# Substitutions in an antibody Fv modelled against a Bacillales helix-turn-helix protein

The target was a helix-turn-helix domain-containing protein from Bacillales.

Target sequence: MVLGEQIKKHRKLLNMTQEDLCQKLKSTRHTVSKSQKNMIEPDISTLLKLSDIFGISLNELITGEKEFINNSKEMNV

Starting Fv, with VH and VL each numbered sequentially: VH: QVQLVQSGAEVKKPGASVKVSCKAFGYTFTDYALHWVRQAPGQGLEWVGWINTHTGITKYAQKFQGRVTMTRDTSISTAYMELSRLRSDDTAVYYCARVDFGDDLVSLAVWGQGTMVTVSS VL: DIQMTQSPSSVSASVGDRVTIACRASQDISDRLNWYQQRPGKAPQLLIYAADSLESGVPSRFSGSGSGTDFTLTINSLQPEDFATYYCQQDTPEGSTFGGGTKLEIK

Co-folded model of the target and the binder:
Amino acid sequence: MVLGEQIKKHRKLLNMTQEDLCQKLKSTRHTVSKSQKNMIEPDISTLLKLSDIFGISLNELITGEKEFINNSKEMNV
Amino acid sequence: QVQLVQSGAEVKKPGASVKVSCKAFGYTFTDYALHWVRQAPGQGLEWVGWINTHTGITKYAQKFQGRVTMTRDTSISTAYMELSRLRSDDTAVYYCARVDFGDDLVSLAVWGQGTMVTVSS
Amino acid sequence: DIQMTQSPSSVSASVGDRVTIACRASQDISDRLNWYQQRPGKAPQLLIYAADSLESGVPSRFSGSGSGTDFTLTINSLQPEDFATYYCQQDTPEGSTFGGGTKLEIK
């Protein structure tokens, strides 16, 4: 799964523009846009912030995959 | 093609609760947040809140804190808004609305047909 | 909460007229302002997003302007289908607020 697509999806699910996300990350809109297009890779610190902001696991953020069997017990989180 | 279809009109007594549904068609339900907006007869639009359809995280207007609950069932692409302890001034048309498709857009481009909720003794 | 003040509350105008509707935010919202049209008995329809960008399919006689706290919607050469109620909306991540509406009536 493509990390850039996950960033875009979960940003929109929070009603955030790219500017809103860069404010939370203390980053530039240019950097957020490039990350969403997979033109740069966020460092580990940024990935952890994104995981926390979006309310999803780092694994889901990076791969786009929910836990295989366990997710049948969750409310699609 | 892309549409939001809401449940039918409701008549309730003061003190009761109402649960309005909004079923999504023609797009991936869990990729877009949903908002709820109401309109009392002859009055303006009033934002009630939104739900992240993927995680279930919600945000409510201060006016509705403690009386509104927004949920969703991703297996049937349906969102719900429940309003409790109804008063006569909760009489309104309740709309669900989805954010625009555009990459950087958070405006409300797709609206349901509305659900009339009437609260009277 | 960000308050949105819309003026006038109603306007009487004739086909072919130019109409301007104002919206003021209680604090700086940058360009986070949308405009909606609502015809009687119908759900609202998005006209303008990000203060001045036309939604797809909206006639070019509609235009938006402003930034910060003061915004306007302008309708040039009013058509019969434009007699409706118009709402502004701010859309920050903290929440959303609508203006009180402006009813555009035929003179």

All structures and binding effects described here were predicted by computation, and none was measured.

## VH T53W

Carrying VH T53W, the Fv was predicted to bind more weakly than the incumbent, initially the starting design. The CDR-H2 threonine had only grazed target L13, and the tryptophan variant could not be placed reliably. So small a contact hardly explained the loss, although the bulky indole may have been hard to accommodate. T53 was kept.

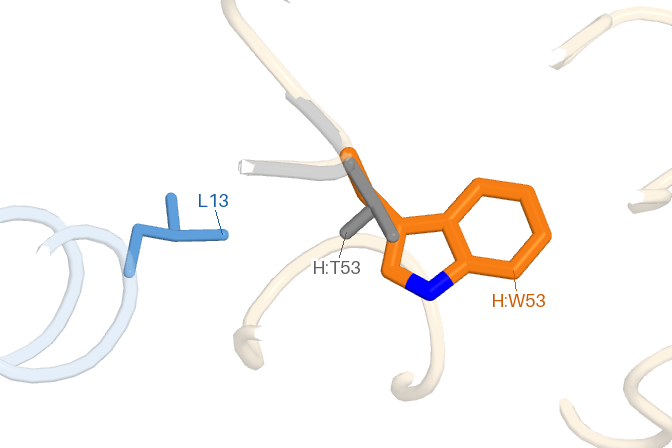
VH T53W beside target L13, with the old side chain in gray, the new one in orange and the target in blue. The close-ups each come from a single predicted structure, whose polar contacts are dashed; the text follows the consensus of the predictions, so the two can differ.

## VH H54D

For the VH H54D variant, binding was expected to be far weaker than the incumbent's. The CDR-H2 histidine had rested against target H10, L13 and K66 and hydrogen-bonded to target E60. No dependable binding geometry emerged with aspartate, suggesting that in this background it did not compensate for those contacts. The incumbent stood.

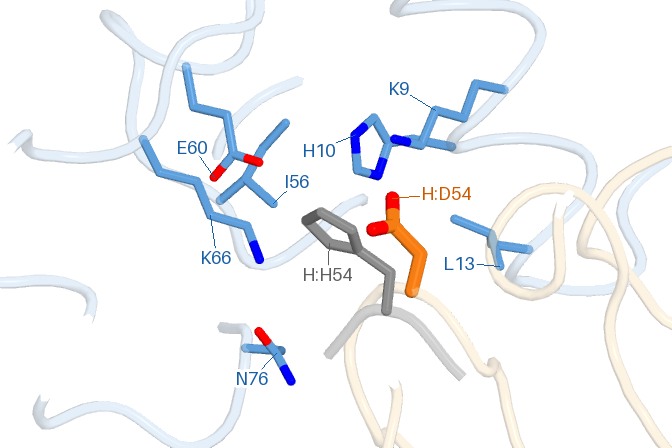
VH H54D overlaid on the incumbent's pose, near target K9, H10, L13, E60 and K66.

## VL R32K

When VL R32K was examined, modelled binding was greatly diminished. The CDR-L1 arginine had formed a salt bridge with target D20, whereas the lysine complex was uncertain. Because the charge was conserved, arginine's reach and branched hydrogen-bonding group probably mattered. The substitution was dropped.

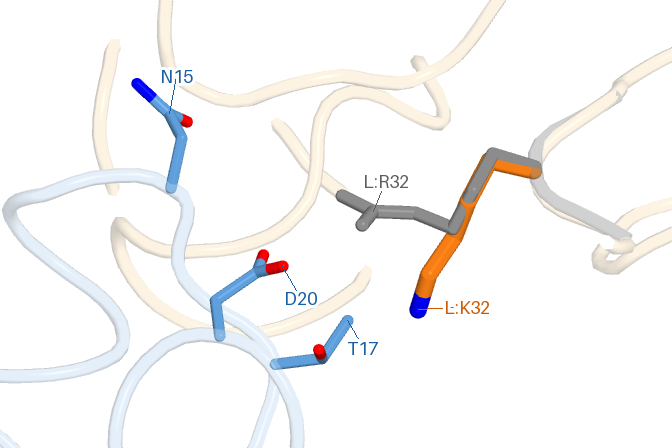
VL R32K superimposed on the incumbent's pose, with target N15, T17 and D20.

## VH T55F

With VH T55F, the modelled complex seemed much more loosely bound. The CDR-H2 threonine had lightly touched target F54, G55 and I56, and the variant had no well-defined placement. Despite the hydrophobic neighbours, a rigid ring may have been too large for this edge of the site. Threonine stayed.

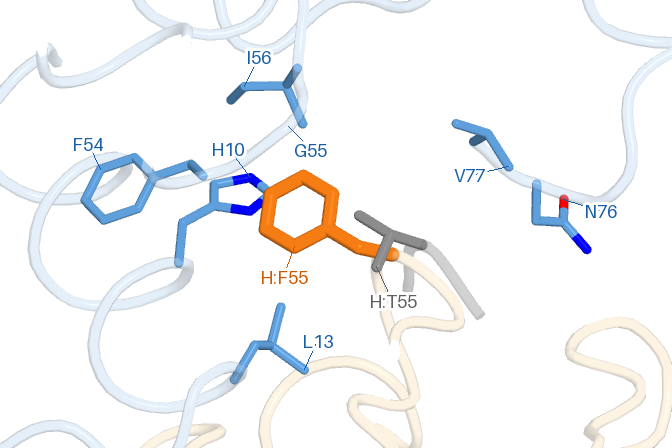
VH T55F laid onto the incumbent's pose, near target F54, G55 and I56.

## VH D31S

Carrying VH D31S, the Fv was predicted to be a far weaker binder than the incumbent. The CDR-H1 aspartate had lain against target K9 and formed a salt bridge with it. The variant's contacts could not be assigned, but a neutral serine cannot supply that charge pairing, which plausibly accounted for the loss. It was not adopted.

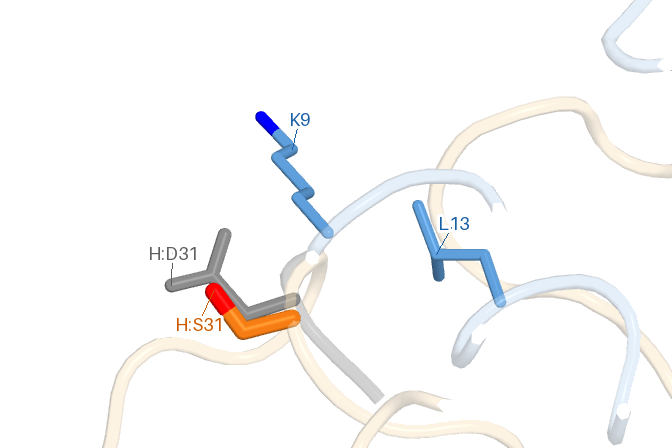
VH D31S overlaid on the incumbent's pose, with target K9 and L13.

## VH D31E

For the VH D31E variant, we expected weaker binding than the incumbent's. No reliable model showed whether the salt bridge to target K9 survived. The penalty was smaller than with serine, suggesting that the negative charge helped but that aspartate's shorter length fitted better. D31 was retained.

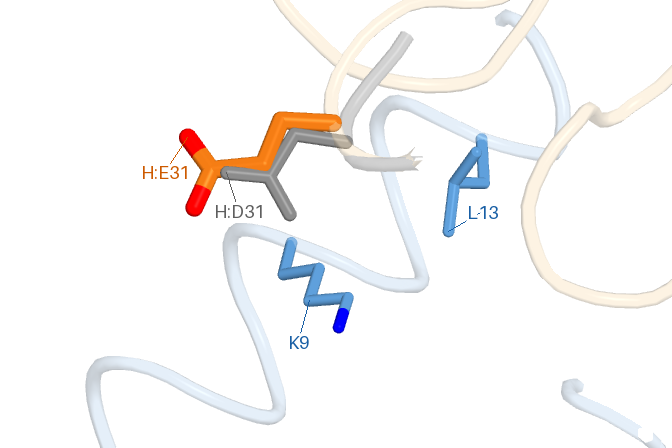
VH D31E superimposed on the incumbent's pose, with target K9 and L13.

## VH D104T

VH D104T was examined next, and it sharply reduced predicted binding. The CDR-H3 aspartate had formed salt bridges with target R11 and R29, contacted target T17 and Q18, and hydrogen-bonded to the Q18 backbone. The variant's arrangement was unresolved, but removing a carboxylate paired with both arginines was the likely cost. Aspartate was kept.

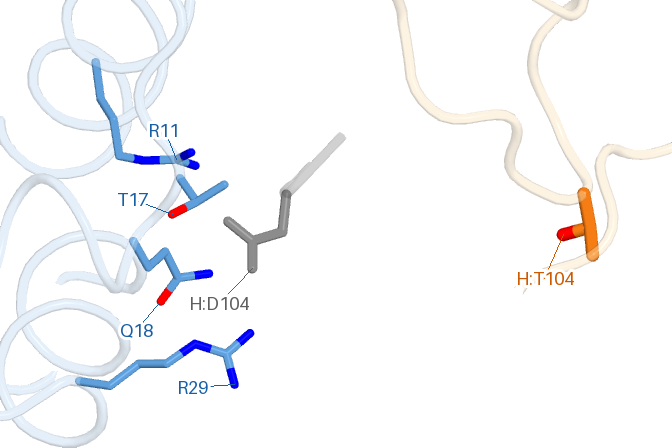
VH D104T laid onto the incumbent's pose, among target R11, T17, Q18 and R29.

## VH A33F

With VH A33F, the computed complex appeared far less tightly bound. The CDR-H1 alanine had set its methyl group against target L13, while phenylalanine yielded no convincing pose. The close approach to the target helix probably left no room for a ring. The incumbent was unchanged.

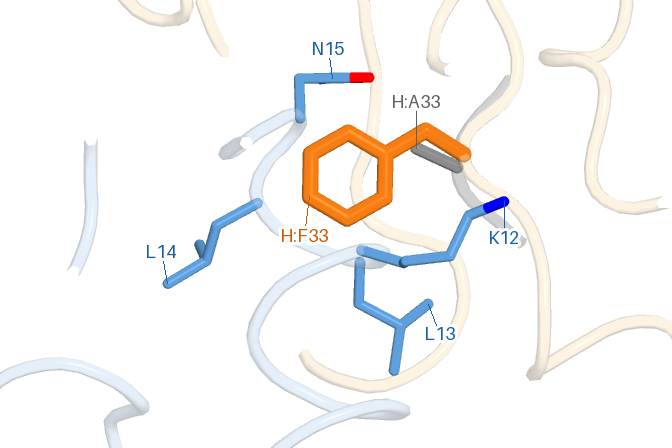
VH A33F overlaid on the incumbent's pose, with target K12, L13, L14 and N15.

## VL D91L

Carrying VL D91L, the Fv was predicted to bind more strongly, and this design became the incumbent. The CDR-L3 aspartate had made no persistent target contact, and leucine only brushed target N15. Contacts with target K12 also shifted: VH F101 gained packing there, VH Y32 lost it, and VH D100 and G102 lost their backbone hydrogen bonds.

These changes did not clearly explain the gain. Leucine may have filled space beside the interface while avoiding the cost of partly burying a charge.

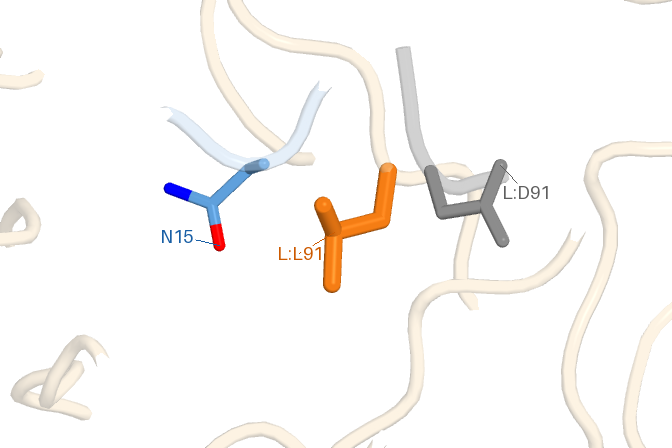
VL D91L beside target N15.

## VH H35T

For the VH H35T variant, expected binding fell far below the incumbent's. The CDR-H1 histidine had hydrogen-bonded to N15 in a target loop, and the variant could not be positioned with confidence. Threonine can also form hydrogen bonds but was probably too short to make this one. Histidine remained.

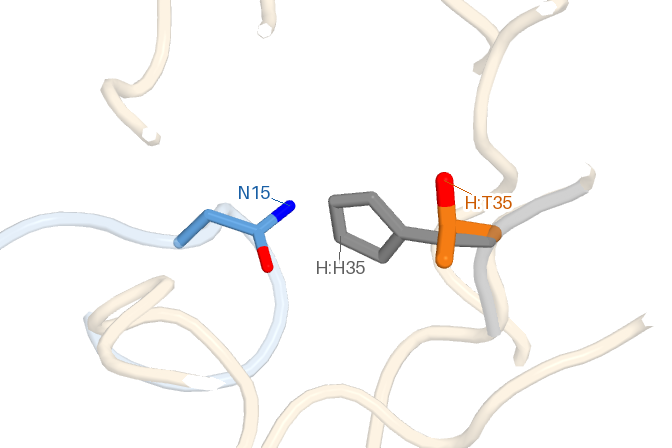
VH H35T superimposed on the incumbent's pose, with target N15.

## VL L91S

When VL L91S was examined, computed binding was much diminished. The leucine had made only marginal contact with target N15, and serine gave no trustworthy complex. Since both aspartate and serine fared worse than leucine, nonpolar bulk seemed to matter beyond the simple removal of a charge. Leucine was carried forward.

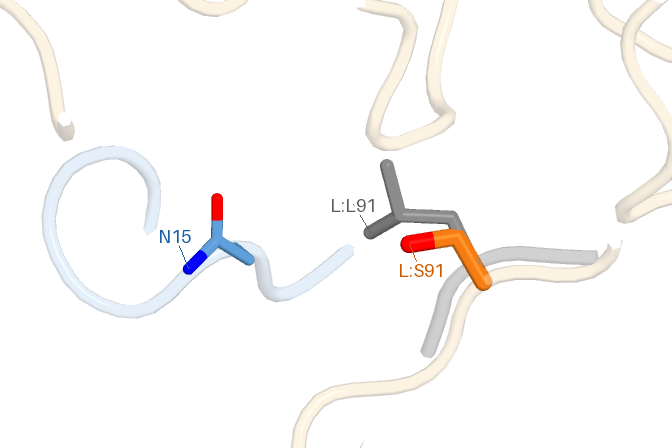
VL L91S laid onto the incumbent's pose, with target N15.

## VH T55L

With VH T55L, the predicted complex seemed more loosely bound. Leucine packed against target I56, where threonine had only skimmed target F54, G55 and I56, but VH D103 lost its salt bridge to target R11. Together with the phenylalanine result, this suggested that extra bulk here disturbed the wider fit. The substitution was discarded.

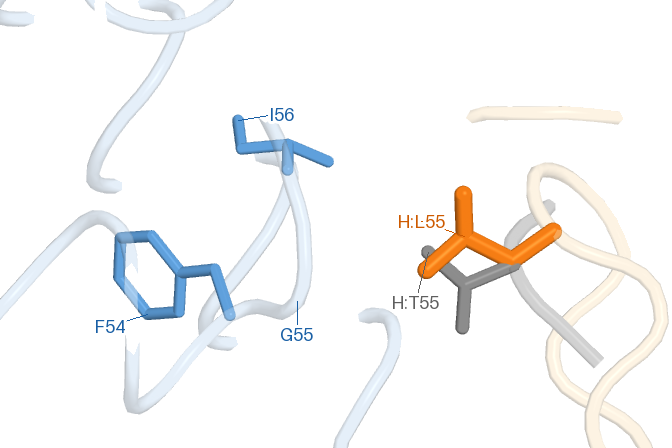
VH T55L beside target F54, G55 and I56.

## VH N52Y

Carrying VH N52Y, the Fv was modelled as a much weaker binder than the incumbent. The CDR-H2 asparagine had sat against target L13, and the tyrosine's contacts remained uncertain. A large ring may have crowded the target helix or the neighbouring binder residues. N52 was kept.

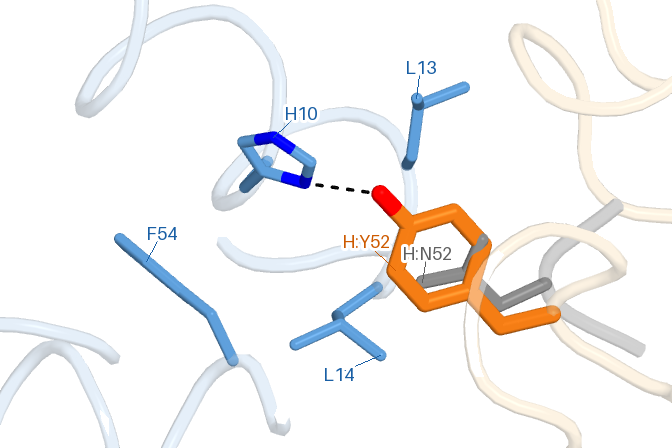
VH N52Y near target H10, L13, L14 and F54.

## VH H54D in the VL D91L background

For the VH H54D variant of the current incumbent, binding was expected to be far stronger, and this design replaced it. Histidine had contacted target H10 and L13 and hydrogen-bonded to target E60. Aspartate kept the L13 contact, lay against target K9 and formed salt bridges with target K9 and K66. These apparently outweighed its proximity to the like-charged E60. VH F101 also gained packing against target N15 and M16.

The same substitution had been strongly disfavored in the starting design, which differed only at VL position 91. Leucine there may have seated the Fv so that the aspartate could pair with both lysines, although the contacts did not establish a mechanism.

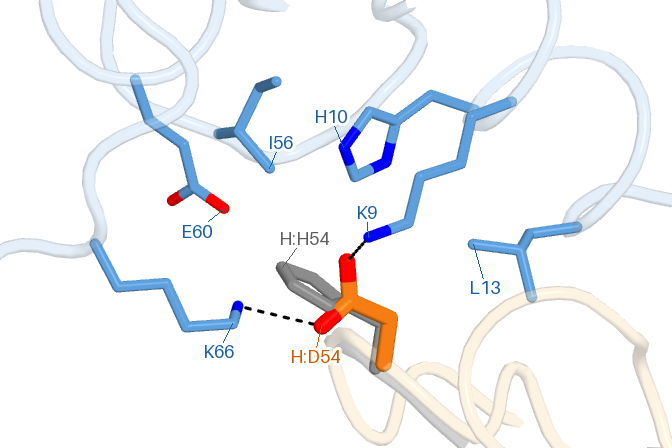
VH H54D among target K9, H10, L13, E60 and K66.

## VH N52F

VH N52F was then examined, and it greatly lowered predicted binding. Asparagine had still contacted target L13, whereas the variant lacked a credible pose. Phenylalanine and tyrosine were both heavily penalized, which pointed to ring bulk or loss of the amide rather than to tyrosine's hydroxyl. Asparagine again stayed.

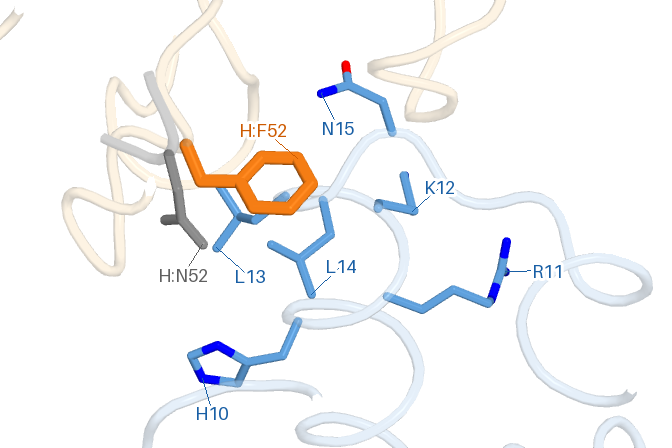
VH N52F overlaid on the incumbent's pose, with target residues H10 through N15.

## VH Y32H

With VH Y32H, the modelled complex seemed less tightly bound. Both side chains made only glancing contact with target L13, so the contacts did not explain the difference. The larger tyrosine ring may have better supported its own loop, CDR-H1, and it was retained.

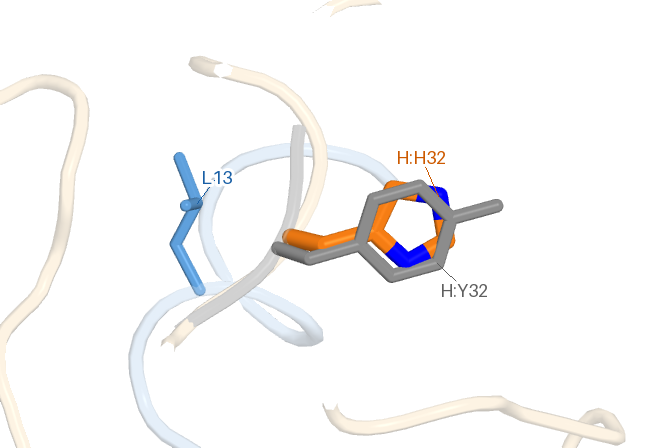
VH Y32H beside target L13.

## VH V106P

Carrying VH V106P, the Fv was predicted to be a stronger binder, and the substitution was adopted. Like valine, proline only grazed target N15 and T17, but VL L91 now packed against target N15. Proline restricts the backbone, so the benefit may have come indirectly from shaping CDR-H3.

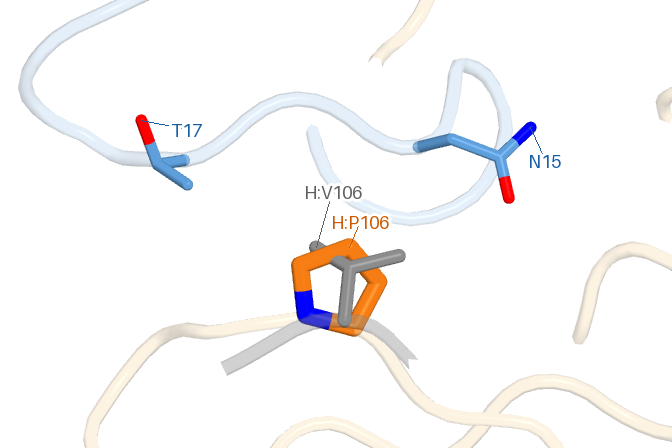
VH V106P beside target N15 and T17.

## VH H54D, VH V106P and VL D91L combined

The best design overall carried these three substitutions. Its predicted binding was far stronger than the starting design's, and its interface was modelled with confidence.

Final Fv: VH: QVQLVQSGAEVKKPGASVKVSCKAFGYTFTDYALHWVRQAPGQGLEWVGWINTDTGITKYAQKFQGRVTMTRDTSISTAYMELSRLRSDDTAVYYCARVDFGDDLPSLAVWGQGTMVTVSS VL: DIQMTQSPSSVSASVGDRVTIACRASQDISDRLNWYQQRPGKAPQLLIYAADSLESGVPSRFSGSGSGTDFTLTINSLQPEDFATYYCQQLTPEGSTFGGGTKLEIK

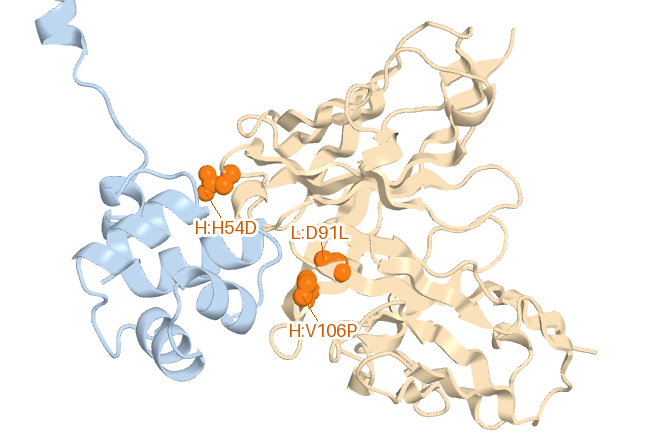
The whole final complex, with the target in pale blue, the Fv in pale orange and the side chains that differ from the start as orange spheres.

## What the predictions favored

The predictions favored short acidic side chains facing the target's basic residues: VH D31 against target K9, VH D104 against target R11 and R29, and VH D54 against target K9 and K66. The last was beneficial only once VL L91 was present. Opposite the acidic target D20, arginine was preferred at VL position 32.

Target L13 and L14 formed a hydrophobic patch, with compact VH A33 and N52 against the former and VH W50 and I57 against the latter. In the adjoining target loop, N15 hydrogen-bonded with VH H35 and was enclosed by nonpolar VH F101, VL L91 and VL P93. Proline at VH 106 and tyrosine at VH 32 were favored despite little direct contact.

The models disfavored aromatic bulk at VH 33, 52 and 53, larger hydrophobic residues at VH 55, neutral replacements for VH D31 and D104, and small polar residues at VH 35 and VL 91. Even charge-preserving exchanges at VH 31 and VL 32 weakened predicted binding, suggesting that this target's salt bridges required a match in shape as well as charge.